# Minibinder variants against a bacterial ABM domain-containing protein

The target is a bacterial ABM domain-containing protein.

Target sequence: MSVMVSLELPAKPECLSEFLDVMREALVDTRAYEGCEKVETFVEESTGSVLLVELWETAAHQQAYMKWRMETGLMDAIGGFLSGAPVTRTFSIKSDV

Starting binder: NALKAALEALGIRVYSPRATEVVAAIAANQLFAVYKERRELLRKGELDDDGRRMLRRKVEKTFRNIATVLANNPGARELLMRMLAEKIRAQ

Structure prediction before any mutation:
Amino acid sequence: MSVMVSLELPAKPECLSEFLDVMREALVDTRAYEGCEKVETFVEESTGSVLLVELWETAAHQQAYMKWRMETGLMDAIGGFLSGAPVTRTFSIKSDV
Amino acid sequence: NALKAALEALGIRVYSPRATEVVAAIAANQLFAVYKERRELLRKGELDDDGRRMLRRKVEKTFRNIATVLANNPGARELLMRMLAEKIRAQ
């Protein structure tokens, strides 16, 4: 079953531009990962918080991707740009609505 | 920044030193994970035909993952090579 995953990344405002440059390069890998259908990046301008909206073929595909990211240290690498913990939510897609 | 925009029009990414280091570290971590897996298979005596085929697929995937990033970020490529050498030396 296809899913939408949102990932909120609360970037420090003074780091936002550098963080987005890093994410631009990191998301190349995300878009190429098996089962990834789309990734869009949004910025809440009032806070500098970054929201990734990801579409995945199945929840299992996204879970495998996330495991790979944890094993290869993405969050450790970007943690210094963030003011707080990332928040992840997973949604079923209801195309008949 | 006009200089950054001009270089990006030519396909060259100009990031801050901090951003460049993080991009390189992400790529170095991916390559190092493949290196560790090869060492573990060798240590276990599992680098047979099946183990080599699996590792080749992971190597190819890792190269695809980083190829576009490194093609556009020459500063990150140099840092990647140093970071990878350091990680291997620390093993």

None of these binders has been made or assayed, so every structure and binding effect is a prediction.

## The second helix and the loop before it

R to L at binder position 18: binding is predicted to deteriorate sharply versus the starting design, our initial template. R18, in the binder's second helix, lies against target E18 and F81, forms a salt bridge with E18 and hydrogen bonds to the backbone of G80. With leucine, the model cannot place the binder reliably. Leucine could offer F81 a nonpolar surface, but it has neither charge nor a side-chain donor, so the lost polar interactions are a likely cause.

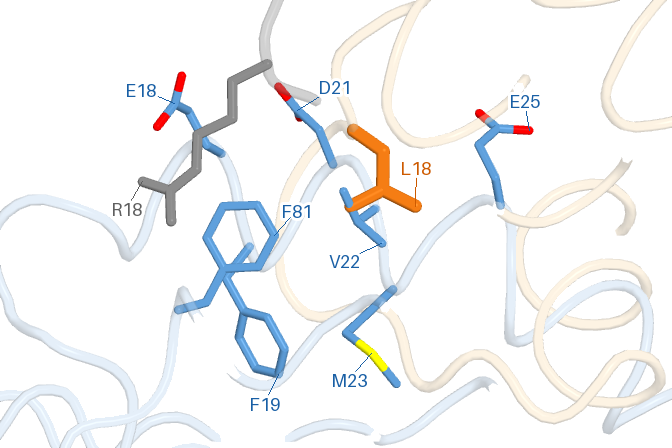
R to L at position 18, overlaid on the template's pose near target E18, V22 and F81, with the old side chain gray, the new one orange and target residues blue. In every panel, a dashed line is a polar contact in that particular model; the text counts only contacts that most of the models share.

The variant with A to M at position 19 and I to V at position 26 is predicted to bind far worse. Both sit in the second helix, where A19 only grazes target D21, V22 and E18, and I26 rests against target L74 and A77. No dependable complex emerges. Methionine may crowd the interface, or the shorter valine may leave a hydrophobic gap.

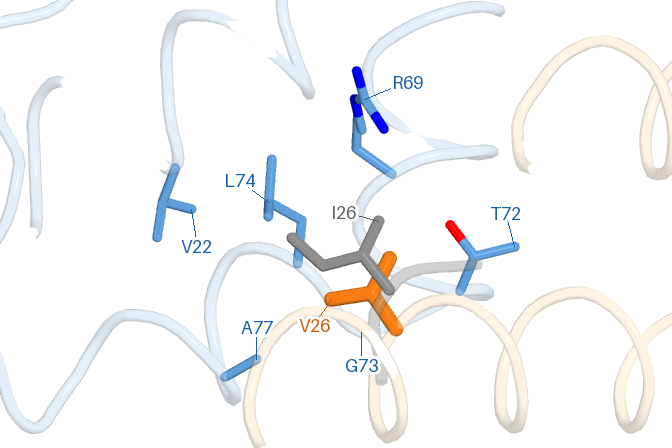
I to V at position 26, with target V22, L74 and A77.

Predicted binding verdict for R to K at position 18 with Q to Y at position 30: much worsened, with no trustworthy placement. Lysine keeps the charge facing target E18 but lacks arginine's broad hydrogen-bonding head. Farther along the helix, Q30 hydrogen bonds to target D29 and touches W68 and T72, a space where tyrosine may be too bulky. Either replacement could be responsible.

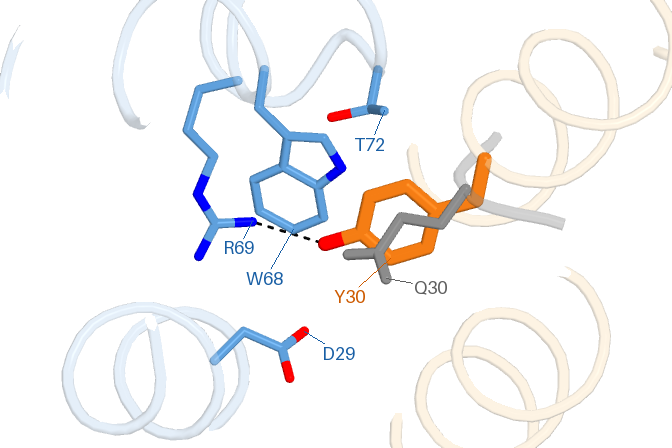
Q to Y at position 30, with target D29, W68 and T72.

Model output for Y to H at position 15 with R to S at position 18: severely impaired binding. Y15, in the loop before the second helix, lies across target D21 and E25 and hydrogen bonds to R24 and E25. Histidine has less reach, and serine is probably too short to span target E18, G80 and F81 as arginine does. The variant's position on the target is unresolved.

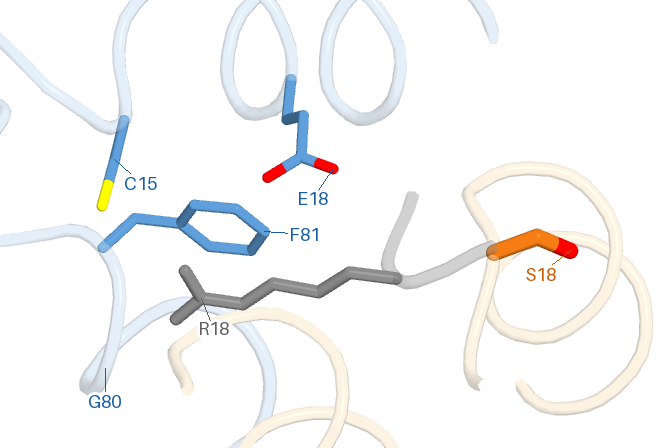
R to S at position 18, with target E18, G80 and F81.

With R to W at position 18 and V to N at position 69, the binder is expected to lose much of its affinity, and it finds no convincing docking arrangement. Tryptophan might suit target F81 but cannot pair with the charge of E18. V69, in the third helix, contacts target E25 and V28, and a polar amide seems a poorer neighbor for that valine. The two effects cannot be separated.

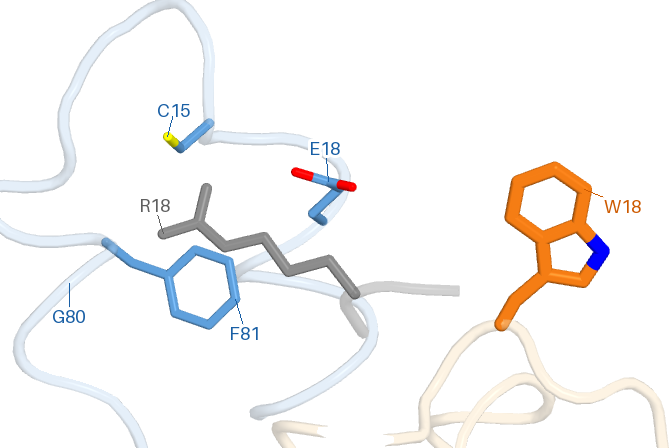
R to W at position 18, overlaid on the template's pose near target E18, G80 and F81.

I to V at position 26 with N to F at position 29: predicted binding falls steeply versus the template. N29, in the second helix, hydrogen bonds to the backbone of target T72, which a phenylalanine side chain cannot do. Valine again shortens the side chain facing target L74 and A77. No credible complex is found, and since valine has only appeared alongside another replacement, its own cost is unknown.

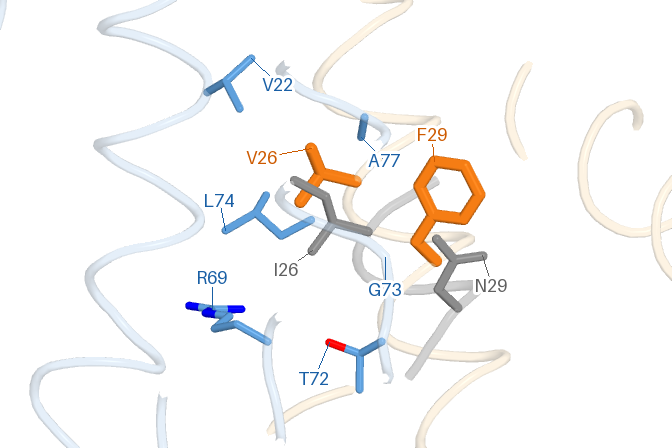
I to V at position 26 and N to F at position 29, with target T72, L74 and A77.

The variant combining R to W at position 13 and N to Q at position 29 probably binds far worse, according to the model, which cannot settle on a placement. Loop residue R13 forms a salt bridge with target E25 while lying against the like-charged R24. Tryptophan removes both the attraction and the repulsion. Glutamine keeps the amide at 29, but its extra length may misalign it with the target's T72 backbone. The starting design remains the template.

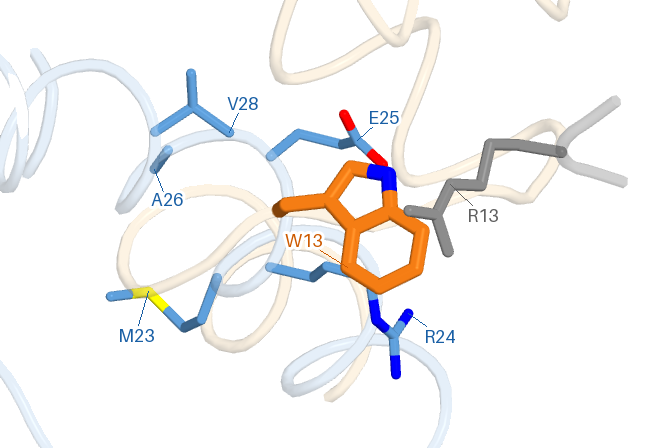
R to W at position 13, overlaid on the template's pose near target R24, E25 and V28.

## Around target E25

Computed binding verdict for N to R at binder position 72: improved. N72, in the third helix, has no consistent contact with the target, whereas arginine forms a salt bridge with target E25. Its length and positive charge plausibly turn an idle position into a useful one, even though binder K61 loses contact with target Y33. This variant becomes the template.

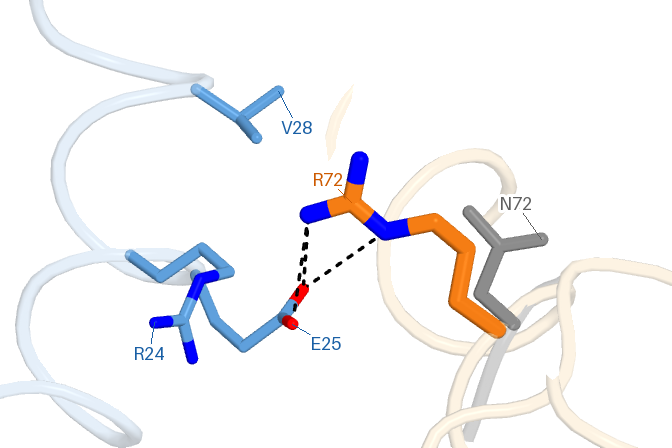
N to R at position 72, with target R24, E25 and V28.

Model output for N to Y at position 73: greatly impaired binding. N73, in the loop after the third helix, touches and hydrogen bonds to target E25, while tyrosine merely brushes it. Binder R13 and N65 gain contact with target R24 and D29, respectively, but Y15 loses its hydrogen bond to target R24 and V69 comes off target V28. A compact amide seems to fit here in a way the large ring cannot.

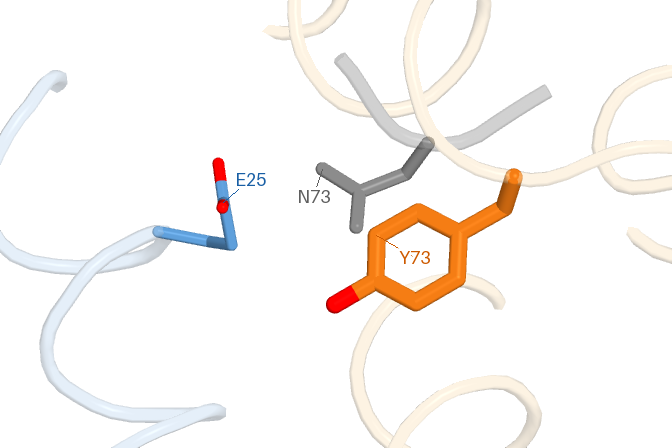
N to Y at position 73, with target E25.

With Y to R at position 15 and A to G at position 33, the variant is predicted to lose a great deal of affinity and has no reliable bound structure. Arginine might complement target D21 and E25, but it gives up the tyrosine ring and brings positive charge near target R24. A33 only skims target T72, though glycine could loosen the second helix. Neither replacement can be singled out.

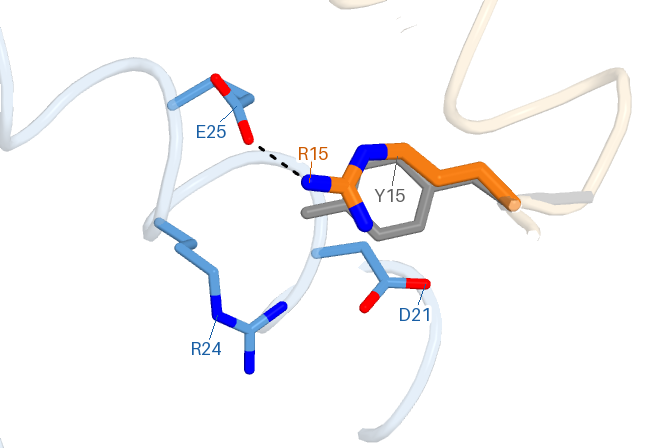
Y to R at position 15, with target D21, R24 and E25.

Y to D at position 15: modelled binding deteriorates heavily versus the template, and the docking becomes uncertain. This replacement stands alone, so it shows that the position matters. Aspartate likely loses the ring's coverage of target D21 and E25, falls short of tyrosine's hydrogen-bonding reach, and puts negative charge beside those acids.

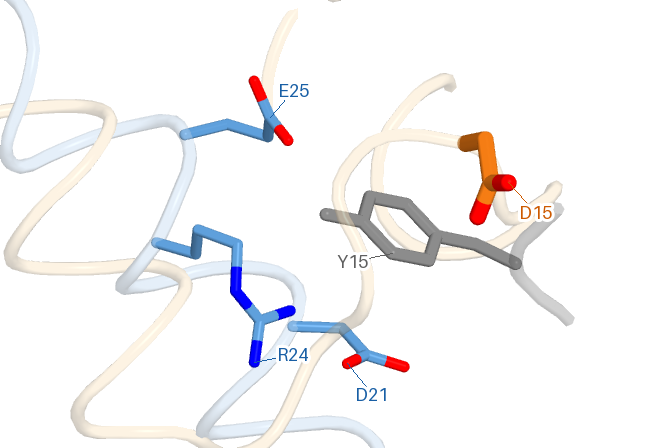
Y to D at position 15, overlaid on the template's pose near target D21, R24 and E25.

The variant with Y to H at position 15 and N to S at position 65 is likely to bind far worse, as computed, with no well-defined complex. N65, in the third helix, makes only glancing contact with target D29 and A32 in this template. Serine's contribution is unknown, but the results at 15 all fit a need for tyrosine's combination of ring and hydroxyl.

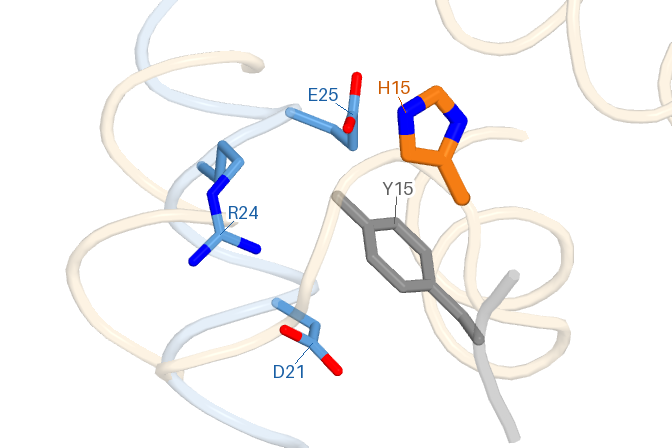
Y to H at position 15, overlaid on the template's pose near target D21, R24 and E25.

## The hydrophobic face and the patch at target V28 and D29

Predicted binding verdict for V to A at position 22 with Q to N at position 30: improved. In the second helix, alanine keeps the old valine's contacts with target V22 and F81 but gives up A77. Asparagine keeps the hydrogen bond to target D29 and the contact with W68 but leaves T72.

Meanwhile, binder K61 gains a hydrogen bond to the backbone of target A32, and N65 meets target V28. The smaller side chains may let the helices seat more comfortably, although neither can take the credit alone. Both are carried into the new template.

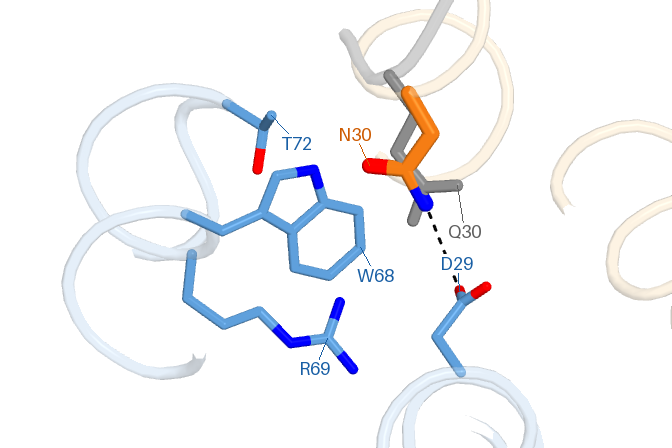
Q to N at position 30, with target D29, W68 and T72.

Model output for I to F at position 26 with K to P at position 61: strongly impaired binding. Phenylalanine keeps target L74 and A77 and also reaches V22, A26, R69 and I78. Proline still touches target A32 but loses lysine's hydrogen bond to that backbone.

Elsewhere, binder Y15 and N65 lose their hydrogen bonds to target R24 and D29, respectively, and T68 leaves target V28. The ring may wedge the interface out of register, or proline may distort the third helix. More contact at one position does not guarantee a better design.

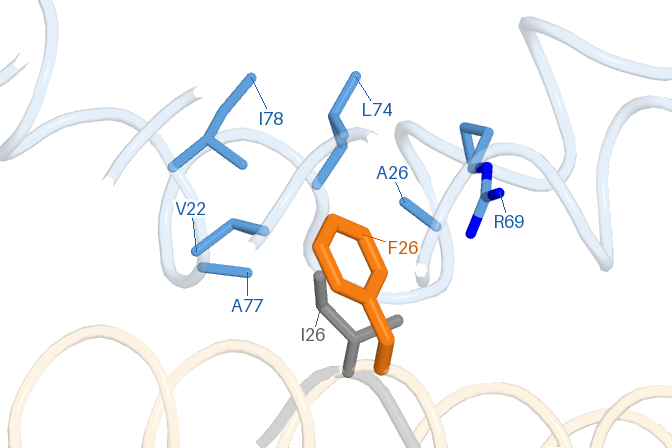
I to F at position 26, with target V22, A26, R69, L74, A77 and I78.

With L to R at position 10 and T to I at position 68, the variant is expected to gain affinity. Position 10, in the first helix, has no lasting target contact with either residue, so the contacts reveal no role for it. At 68, in the third helix, isoleucine rests against target V28 as threonine does, and is plausibly a better hydrophobic partner, though its effect is not isolated. Binder N29 gains a hydrogen bond to the backbone of target G73, while K61 loses its bond to target A32. Both replacements join the template.

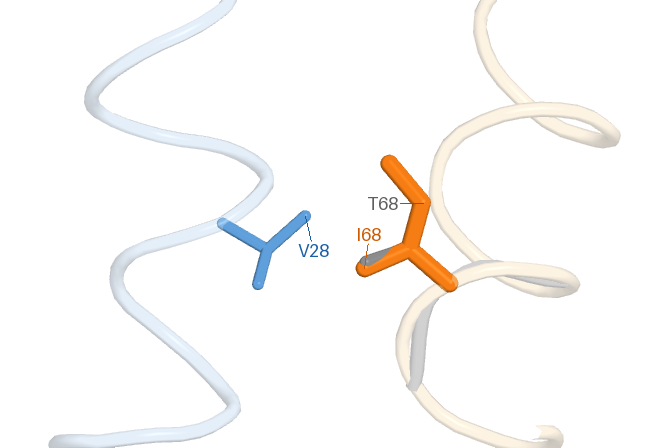
T to I at position 68, with target V28.

I to F at position 26 with R to D at position 72: predicted binding drops far below the template's, and the model offers no dependable placement. Aspartate replaces the salt bridge to target E25 with a likely repulsion. Phenylalanine may again be too large for the site at target L74 and A77, but the charge reversal could account for the result by itself.

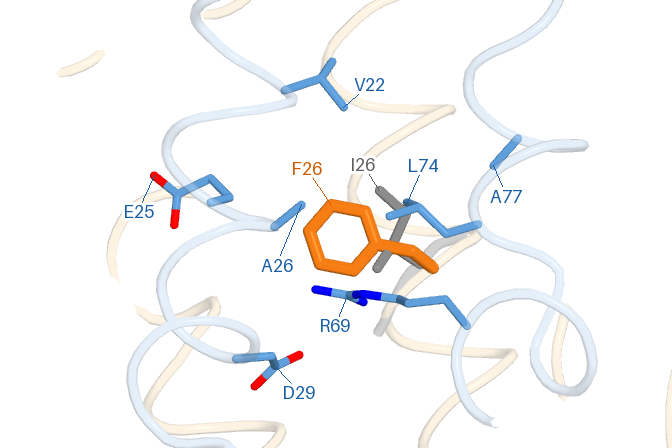
I to F at position 26, with target V22, A26, L74 and A77.

The variant with N to V at position 65 and N to Q at position 73 binds far worse, the model suggests. By now, N65 touches target V28 and D29 and hydrogen bonds to D29, and valine retains only V28. Glutamine at 73 loses the hydrogen bond to target E25, so keeping an amide is apparently not enough.

Binder R13 picks up target S17 and a salt bridge with D21, but R18 loses its close contact with target E18, and both I68 and V69 leave target V28. The binder appears to shift as a whole.

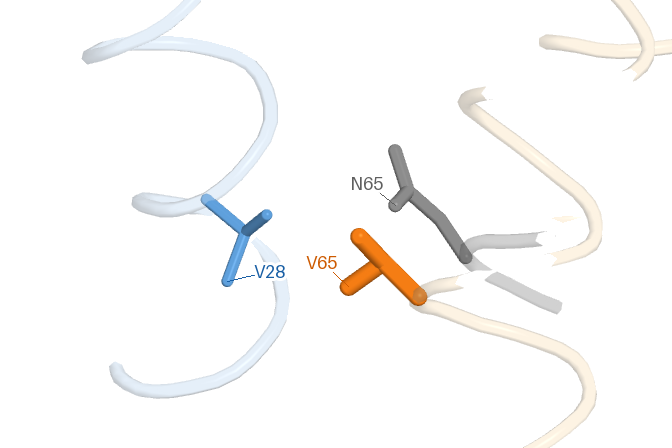
N to V at position 65, with target V28 and the old binder overlaid on the new pose.

Computed binding verdict for N to L at binder position 65: much worsened. Leucine lies against target E25 instead of V28 and D29. Binder R13 again turns to target S17 and D21, while R18 loses its close contact with target E18, I68 leaves target V28, and N29 loses its bond to target G73. A single replacement produces this similar shift, suggesting that asparagine's hydrogen bond to D29 helps hold this template in register.

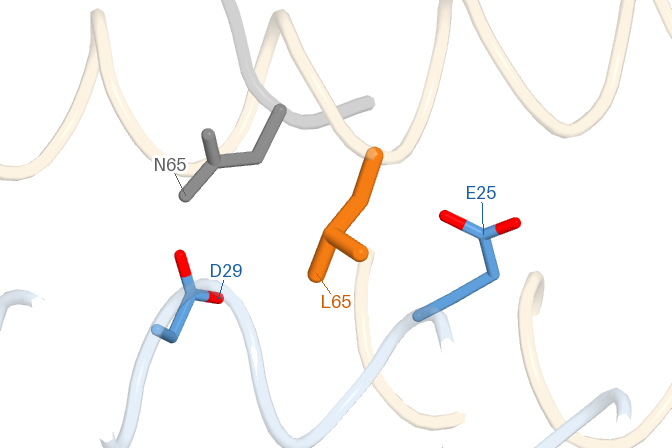
N to L at position 65, with target E25 and D29 and the old binder overlaid on the new pose.

## The whole interface

The best design overall carries L to R at position 10, V to A at 22, Q to N at 30, T to I at 68 and N to R at 72. It is predicted to bind far better than the starting design, with a confidently modelled interface.

Best binder: NALKAALEARGIRVYSPRATEAVAAIAANNLFAVYKERRELLRKGELDDDGRRMLRRKVEKTFRNIAIVLARNPGARELLMRMLAEKIRAQ

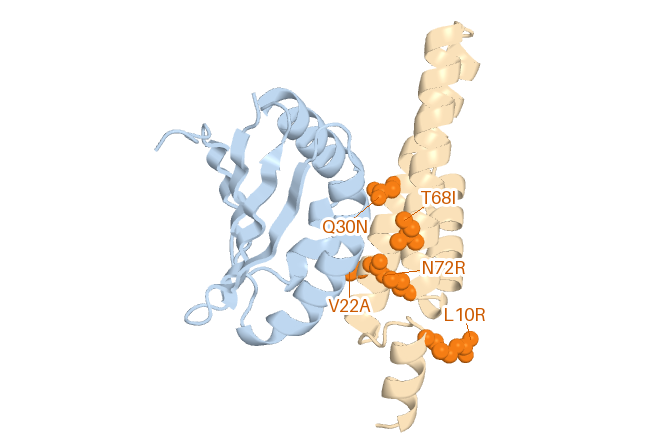
The whole final complex, with the target pale blue, the binder pale orange and the side chains that differ from the start as orange spheres.

The predictions favor a binder that surrounds target E25 with tyrosine at 15, arginine at 72 and asparagine at 73. They also favor arginine at 18, spanning target E18, F81 and the G80 backbone, and asparagine at 65 facing target D29. Each of these positions has support from a single replacement.

The evidence elsewhere comes from paired replacements. It favors a small residue at 22 against target V22 and F81, isoleucine at 26 against L74 and A77, and branched hydrophobic residues at 68 and 69 against V28. Asparagines suit position 29, by the target's T72 and G73 backbone, and position 30, by D29 and W68.

The predictions argue against acids at 15 or 72, nonpolar replacements at 18 or 65, and a bulky ring at 73. Rings at 26, 29 and 30 and proline at 61 are also suspect, though none is tested alone.